Biochemist: The site mixes greasy side chains with acidic ones, so a binder has to cover hydrophobic surface without leaving carboxylates buried and unpaired. The target is a bacterial 4Fe-4S binding protein, and the binder is an antibody Fv.

Target sequence: MTYLFGGDQPVTTTKPLDFGITEVLAYRCTGCAICVQSCPNDVIRMKGGKASIRYPEDCAACFLCVEDCPREAISIGLRPV

Starting Fv: VH: QVQLQQPGTDLVKPGASVKLSCKASGYVSRYFFLHWVKQRPGQGLEWIGNIYPVYGVANQNEKFKNKATLTVDKSSSTAYMHLSSLTSEDSAVYYCAIKSYRLDYWGQGTTLTVSS VL: DIVMTQSQKFMSTSVGDRVSVTCKASQNIRIRLAWYQQKPGQSPKALIYSASKRYSGVPDRFTGSGSGTDFTLTISDVQSEDLTEYFCEQISANSATFGGGTKLEIK

Predicted complex (target, then binder):
């Protein structure tokens, strides 16, 4: 029983919502750099041994970093621009 | 695995409206967009828009802003595209797709014929 | 708006050859570029994402390269089933644009 279109939906806004990377949870991140390699837009860089959001404006909301992180350290969200 | 099921053909008269369906089945993460793509005979692919099904938020190509309306029905896992004021220029194959940087699932397309 | 241009509509090649299909973006899209193959009467099939990464099941003879505005799909050791149409695409959460397509034909 799989619900691809599940969940409650907000009403469509009058302008696009900015859906993209919001946070790297440092306490979960091991510094494996998998998310840096996964990102097609160079959004994430390594800083101080952890993944760091460097170019959030280039995020295309492809979900690769979230899906590939073995520690579930990446947050992606829907936010106003 | 995701499957996208579209009706094979639809025949409509000029000036009418039509609602094309795309039924999704299978299993994917909830982080995806569903896209609609137009292809007129012998021509290239033209992106109409996408929708994020979880929130029902749609983005559209400006060329189709007044032509196409994208919606989803959560209970049936079905995406819809409503096309209005149909003309012969709307005769085309219309694909739905869950496509992204890594995802590549396409419906087989609905061939829409707008004819008097 | 981002325009994707495939300047050659048709290209001739032979089985066993190496051929390169080009695509140009009207502005810097970094590596937000995908390549699709479409055979007559079929839905498109993705080949490349992120400019150079192959989708699962895509043969090694397909390689993508480029960044910024200039992109290339290279097919080495062309097979008969490769003689079909190819589209580039830039894609983001709120927009996408296809190139006009390049059809590979037998020489």
């Amino acid at each position: 029983m799989t619900y691809l279109f599940g969940g409650d939906q907000p009403v469509t806004t009058t302008k696009p919502l900015d859906f993209g990377i919001t946070e790297v949870l440092a306490y979960r991140c091991t510094g494996c750099a998998i998310c840096v390699q996964s990102c097609p837009n160079d959004v994430i860089r390594m800083k101080g041994g952890k993944a760091s959001i460097r170019y959030p404006e280039d995020c295309a909301a492809c979900f690769l970093c979230v899906e590939d992180c073995p520690r579930e350290a990446i947050s992606i969200g829907l936010r106003p621009v | 695995q995701v499957q996208l099921q579209q009706p094979g053909t639809d025949l409509v008269k000029p000036g009418a409206s039509v609602k094309l369906s795309c039924k999704a089945s299978g299993y994917v993460s909830r982080y995806f967009f569903l896209h609609w793509v137009k292809q007129r005979p012998g021509q290239g692919l033209e992106w109409i828009g996408n929708i994020y099904p979880v929130y029902g938020v749609a983005n559209q190509n400006e060329k189709f802003k007044n032509k196409a309306t994208l919606t989803v029905d959560k209970s049936s896992s079905t995406a819809y595209m409503h096309l209005s004021s149909l003309t012969s220029e709307d005769s085309a194959v219309y694909y739905c797709a869950i496509k992204s940087y890594r995802l590549d699932y396409w419906g087989q397309g609905t061939t829409l014929t707008v004819s008097s | 708006d981002i325009v994707m241009t495939q300047s050659q509509k048709f290209m001739s090649t032979s089985v066993g050859d190496r051929v390169s299909v080009t695509c140009k973006a009207s502005q810097n899209i970094r590596i937000r570029l995908a390549w699709y193959q479409q055979k007559p009467g079929q839905s498109p099939k993705a080949l490349i994402y992120s400019a150079s990464k192959r989708y699962s099941g895509v043969p090694d003879r397909f390689t993508g390269s480029g960044s910024g505005t200039d992109f290339t799909l290279t097919i080495s050791d062309v097979q008969s089933e490769d003689l079909t149409e190819y589209f580039c695409e830039q894609i983001s959460a709120n927009s996408a644009t296809f190139g006009g397509g390049t059809k590979l034909e037998i020489k």

Structural biologist: Every structure and change in binding here is computed; none is measured. Binder residues carry HC or LC, for heavy or light chain, and are numbered sequentially along each chain. Residues without a prefix are the target's.

Biochemist: What does HC Y31D/Y52E do in the first round?

Structural biologist: It is predicted to diminish binding. HC Y31, in CDR-H1, lies against F63 and V66, and HC Y52, in CDR-H2, against F19. The variant has no reliable pose, but carboxylates are probably poor substitutes for rings on such nonpolar surface. The starting design remains the running best.

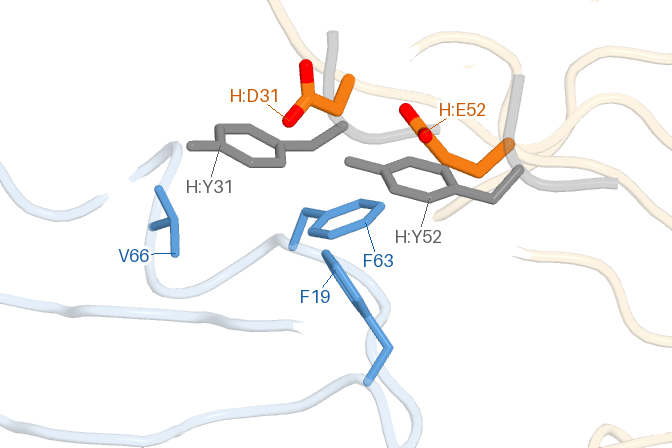
HC Y31D/Y52E laid onto the earlier pose near F19, F63 and V66, with old side chains gray, new ones orange and target residues blue. Each close-up shows one of several predicted models, with close polar atoms joined by dashes; some don't hold up in repeat predictions, and the text doesn't count them.

Biochemist: And HC Y101Q with LC S50P?

Structural biologist: Predicted binding is weaker, so neither is kept. HC Y101, in CDR-H3, rests on P40, A60, C62 and L64, while LC S50, in CDR-L2, also meets P40. The new complex cannot be placed with confidence. Glutamine lacks the ring's broad face and proline constrains the backbone, so either could be responsible.

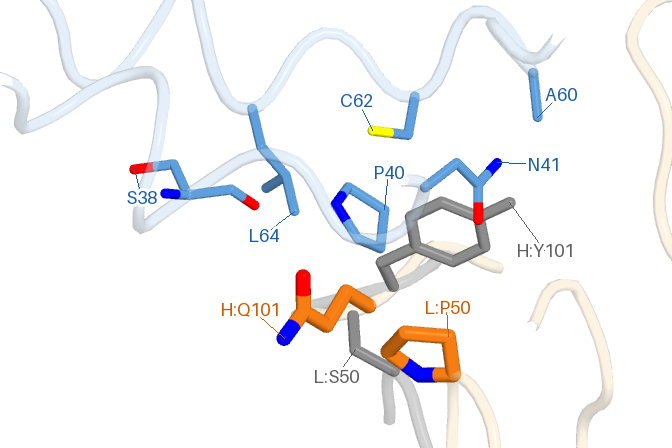
HC Y101Q/LC S50P near P40, A60, C62 and L64.

Biochemist: How does HC Y31H/P53E/Y101F fare?

Structural biologist: It is a poorer predicted binder and is set aside. Its pose is uncertain. HC Y101F removes only a hydroxyl, but the other mutations put more polar groups where HC Y31 meets F63 and V66 and where HC P53 meets F5. We cannot separate their effects.

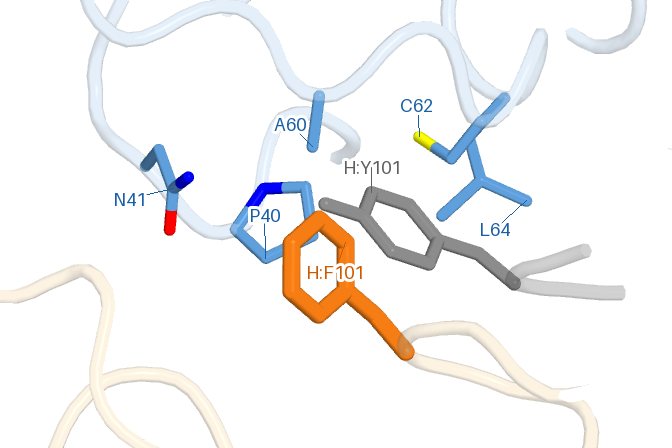
HC Y101F among P40, N41, A60, C62 and L64.

Biochemist: What about HC F33W/G56N?

Structural biologist: The pair is predicted to boost binding and becomes the running best. In CDR-H1, HC F33 touches only F63, whereas tryptophan spans F19, A61 and F63 and hydrogen-bonds to the A61 backbone. An indole offers both a wider face and an NH donor. In CDR-H2, HC N56 bonds to the G7 backbone, where glycine had no steady contact. HC Y31 also gains E67, and HC V57 gains F19. Both mutations may contribute.

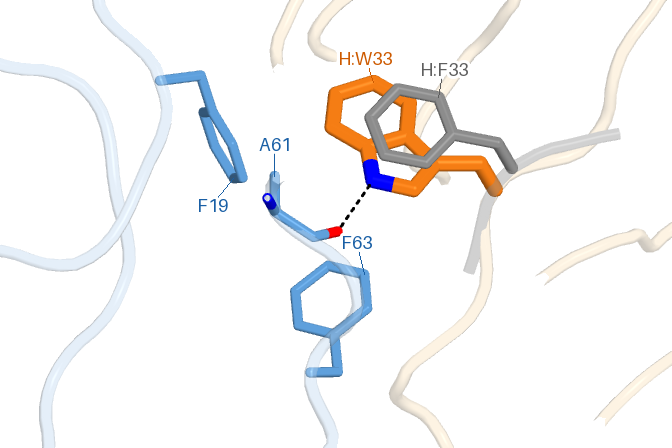
HC F33W beside F19, A61 and F63.

Biochemist: What follows from HC V57T/Y101N?

Structural biologist: Predicted binding is much weaker, and the running best stands. HC V57 covers F19 and L78, while HC Y101 now contacts P40, C62 and L64 and hydrogen-bonds to N41. No dependable pose emerges for the variant. Both mutations give up nonpolar surface, which plausibly loosens two separate patches.

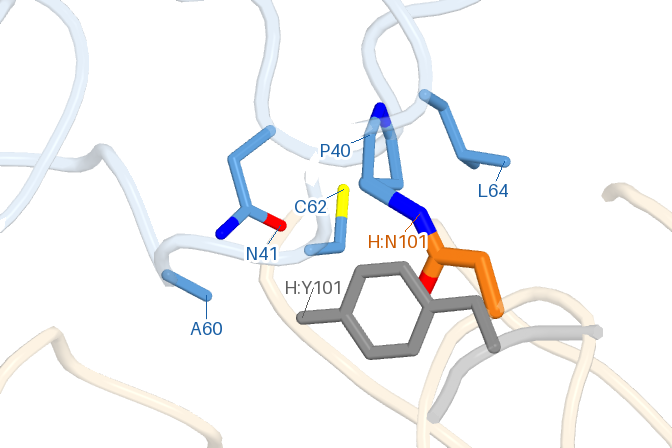
HC Y101N near P40, N41, C62 and L64.

Biochemist: And HC Y101H with LC I31S/A93Y?

Structural biologist: That combination is predicted to diminish binding and is dropped. LC I31 only grazes P40 and N41, and LC A93, in CDR-L3, sits against A60. Tyrosine might crowd that spot, and histidine may not match the reach of HC Y101, but without a trustworthy pose these are guesses.

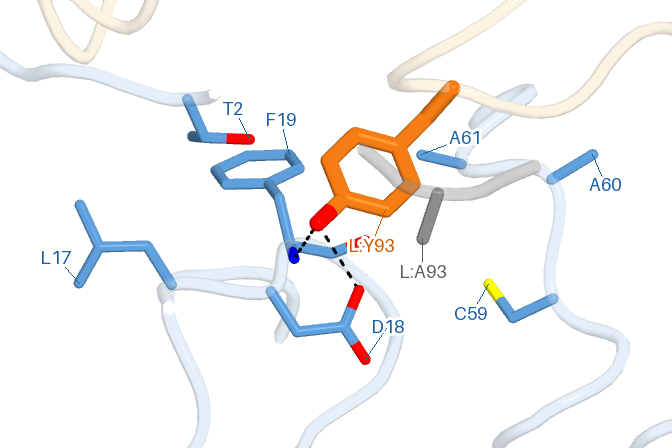
LC A93Y near D18, C59, A60 and A61.

Biochemist: What happens with HC W33Y/N56G?

Structural biologist: The result is a poorer predicted binder, so HC W33 and HC N56 stay. The new contacts are unresolved. Tyrosine is aromatic, but it may be unable to reproduce the indole's bond to A61, and glycine may forfeit the bond to G7.

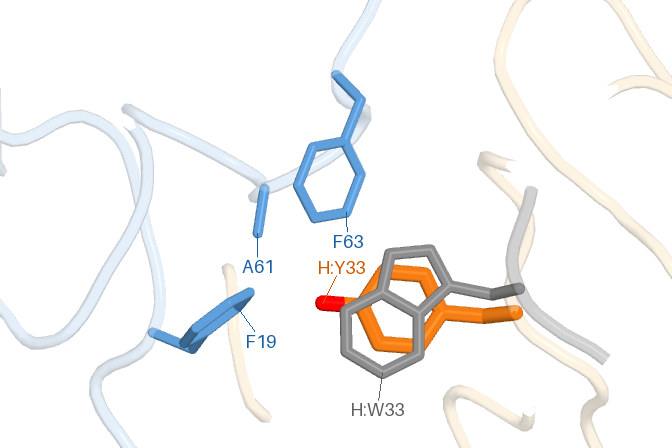
HC W33Y beside F19, A61 and F63.

Biochemist: How about HC Y52L with LC N94S?

Structural biologist: Predicted binding is stronger, and both join the running best. HC L52 contacts F19 and F63 just as the tyrosine did, so a ring seems unnecessary there. LC N94 lay against P16, while serine merely brushes T2 and D18. The pose shifts: HC I51 reaches F5, HC Y55 reaches F63, and HC N56 pairs backbone to backbone with F5. HC W33 loses F63 and HC Y101 loses L64. The smaller side chains may allow this repositioning, though neither is tried alone.

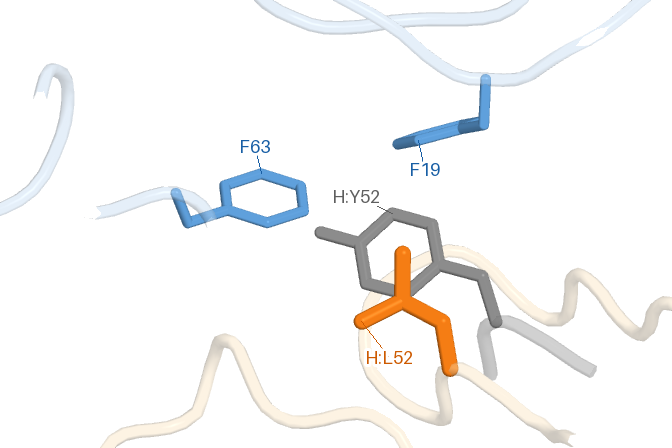
HC Y52L against F19 and F63.

Biochemist: What does HC W33F/Y101M do?

Structural biologist: It is predicted to diminish binding sharply and is not carried forward. HC W33 hydrogen-bonds to A61 and HC Y101 to N41, and each also supplies a broad packing surface. The variant's placement is unclear, but both replacements lack a donor, so hydrophobicity alone may not suffice.

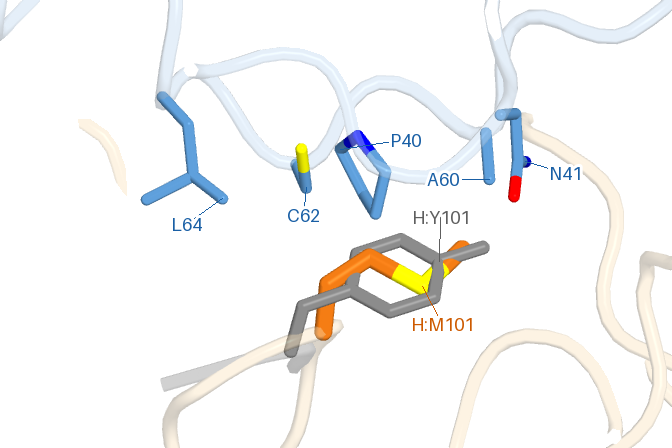
HC Y101M near P40, N41, A60 and C62.

Biochemist: And HC V54Y with LC A51R/S95T?

Structural biologist: This is a better predicted binder and takes over as the running best. None of these positions, in CDR-H2, CDR-L2 and CDR-L3, steadily touches the target before or after. Elsewhere, HC Y101 adds packing against N41, and LC A93 gains a backbone hydrogen bond with C59. An indirect effect on the loops is possible, but the contacts don't show which mutation matters.

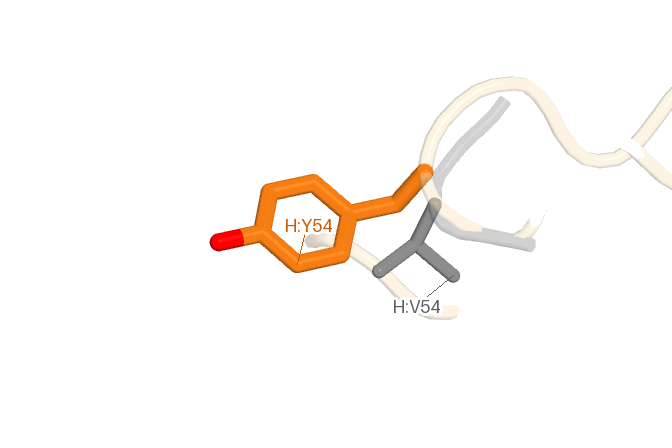
HC V54Y, with no target residue close enough to be drawn.

Biochemist: What about HC I51S with LC S50A/S92Y?

Structural biologist: Predicted binding is weaker, so the running best is unchanged. HC I51S gives up contact with F5. LC S50A keeps P40 but loses the hydroxyl's hydrogen bond to N41. LC S92 skims C59 and A60, and tyrosine finds no steady partner. The pose also moves, separating HC S29 from E67, LC I31 from N41 and LC A93 from D18. The cost could be spread over several of these losses.

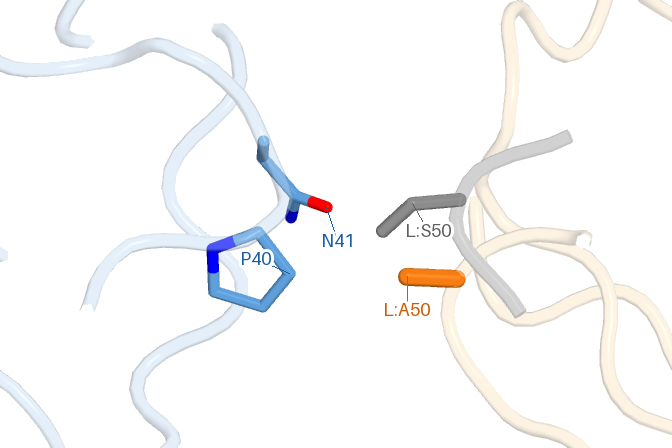
LC S50A beside P40 and N41.

Biochemist: How do HC N56G and LC S94N fare together?

Structural biologist: They make a far poorer predicted binder and are discarded. HC N56 packs against F5 and pairs with its backbone, whereas glycine only brushes F5 and V11. LC N94 loses the serine's faint contacts with T2 and D18. As the pose shifts, HC I51 leaves F5, and HC A58 loses its packing and backbone bond with Y3. Glycine can make backbone bonds, so I suspect its flexibility unsettles the pairing, though the LC mutation may share the blame.

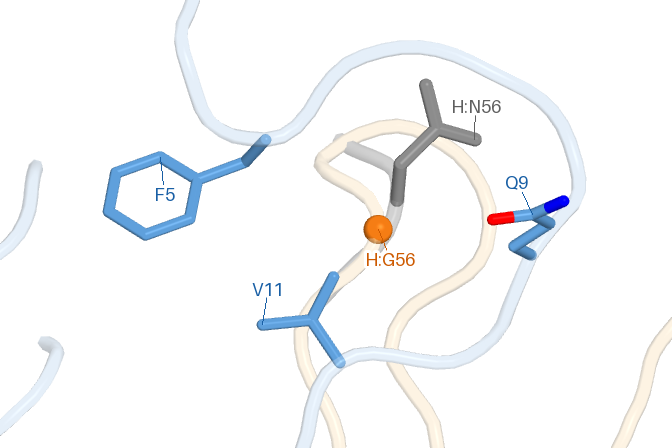
HC N56G near F5, Q9 and V11.

Biochemist: And HC L52R/A58Q/Y101N?

Structural biologist: Predicted binding is far weaker, and none is retained. There is no credible pose to inspect. Arginine brings charge to where HC L52 meets F19, glutamine adds bulk where HC A58 fits against Y3 and F5, and asparagine removes the HC Y101 ring. Any of these could be costly.

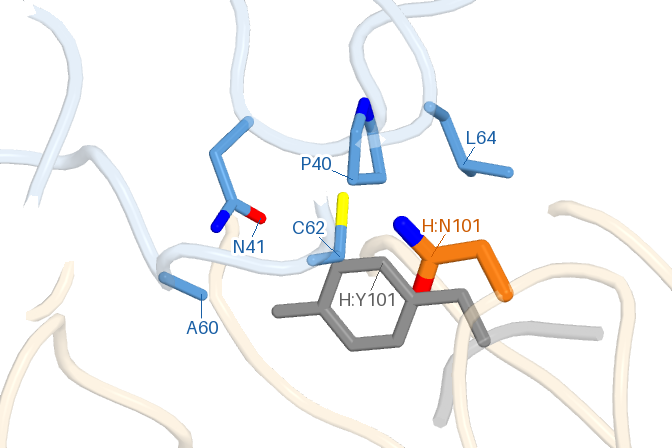
HC Y101N among P40, N41, A60 and C62.

Biochemist: What comes of HC W33F/N56G/V57I?

Structural biologist: It is predicted to diminish binding greatly, leaving the running best in place. HC W33 again spans F19, A61 and F63, but phenylalanine holds only A61, without the hydrogen bond. HC G56 loses the pairing with F5 and just skirts that strand. HC A58 also leaves F5, and LC A93 loses D18 and its bond with C59. HC I57 keeps F19 and adds L78, which apparently cannot compensate.

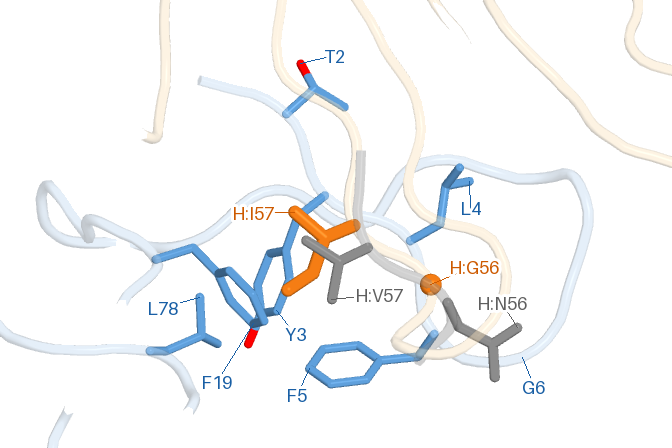
HC V57I/N56G near Y3, L4, F5, F19 and L78.

Biochemist: What about HC V28T/F32A?

Structural biologist: Predicted binding is stronger, making this the running best. Both CDR-H1 positions touched L4 in the starting design, and HC F32 touched F5 too. By this round neither has a steady target contact, and nor do their replacements, so the contacts leave the gain unexplained.

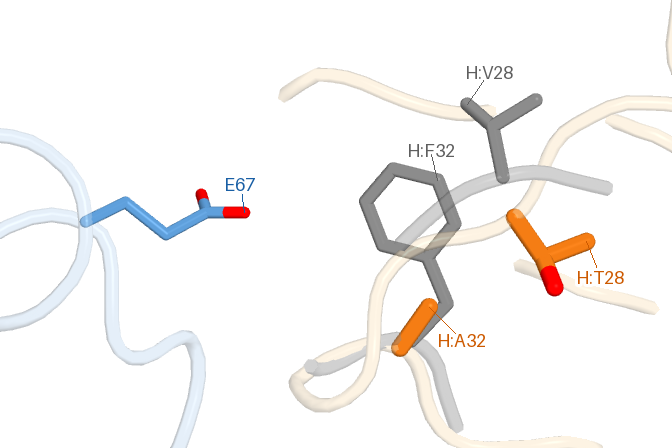
HC F32A/V28T, with E67 nearby.

Biochemist: And HC N56S/Y101N with LC S94V?

Structural biologist: That is a much poorer predicted binder, and it is not kept. HC S56 preserves both the packing and the backbone bond with F5, and LC V94 makes firmer contact with D18. HC N101, however, retains only C62, losing P40, A60 and all contact with N41. LC A93 also loses its bond with C59. The missing tyrosine is the likeliest cause, although this round does not isolate it.

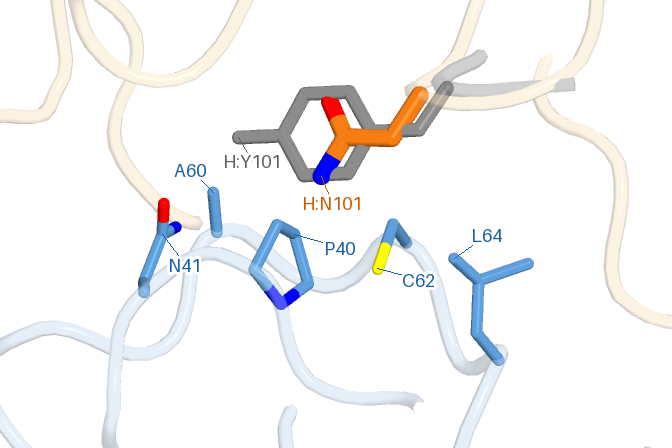
HC Y101N near P40, N41, A60 and C62.

Biochemist: What does HC I51K with LC S50N do?

Structural biologist: It is predicted to diminish binding substantially, so the running best holds. Lysine loses the isoleucine's contact with F5. LC N50 still meets P40 but, though polar, does not reproduce the serine's bond to N41. In the shifted pose, LC R32 gains N41 and LC A93 gains A60, while HC W33 leaves F19 and HC N56 detaches from F5. Those losses seem to outweigh the gains.

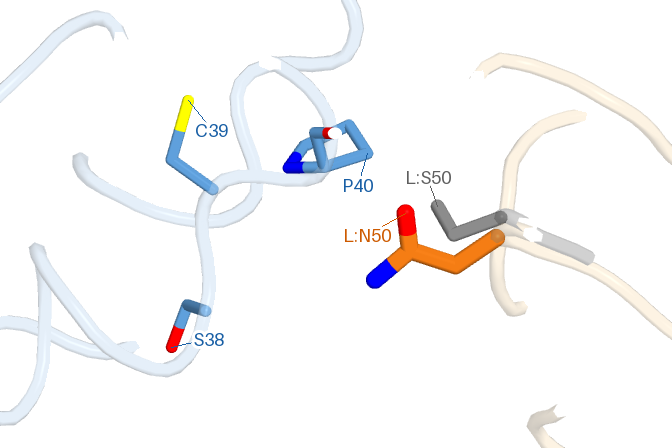
LC S50N near S38, C39 and P40, with the old binder laid onto the new pose.

Biochemist: Which design is best overall?

Structural biologist: The one carrying HC V28T/F32A/F33W/Y52L/V54Y/G56N and LC A51R/N94S/S95T. It is a far better predicted binder than the start, and its interface is modelled with confidence.

Final Fv: VH: QVQLQQPGTDLVKPGASVKLSCKASGYTSRYAWLHWVKQRPGQGLEWIGNILPYYNVANQNEKFKNKATLTVDKSSSTAYMHLSSLTSEDSAVYYCAIKSYRLDYWGQGTTLTVSS VL: DIVMTQSQKFMSTSVGDRVSVTCKASQNIRIRLAWYQQKPGQSPKALIYSRSKRYSGVPDRFTGSGSGTDFTLTISDVQSEDLTEYFCEQISASTATFGGGTKLEIK

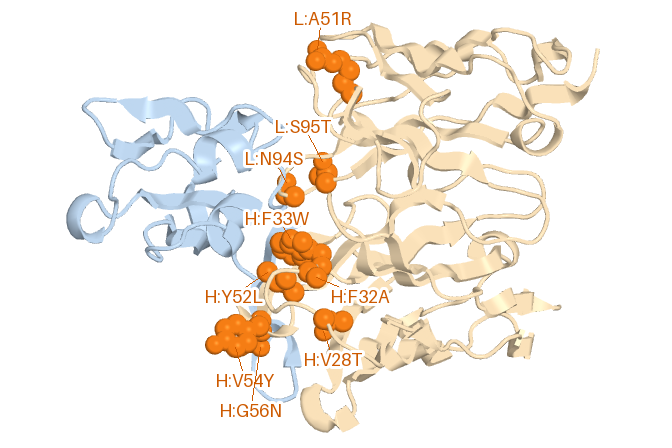
The whole final complex, with the target pale blue, the binder pale orange and side chains that differ from the start as orange spheres.

Biochemist: So what does this target want from a binder?

Structural biologist: The predictions favor large rings that both pack and hydrogen-bond: HC W33 across F19, A61 and F63, and HC Y101 across P40, N41, A60 and C62. Around them they favor largely nonpolar side chains, with HC Y31 on F63 and V66, HC L52 and HC V57 on F19, and HC I51 on F5.

The target's N-terminal strand offers backbone pairing, with HC N56 meeting F5, the small HC A58 meeting Y3, and HC Q60 meeting M1. On the light chain, a compact hydroxyl at LC S50 suits N41, and LC A93 pairs with the C59 backbone. The acidic residues find basic partners: HC R102 for E67 and D68, and LC R30 and LC R32 for D58, though no round varies those arginines.

The predictions argue against replacing HC W33 or HC Y101, returning glycine to HC position 56, or putting charge against F5, F19 and F63. Because every round combines mutations, each preference for a single position remains an inference.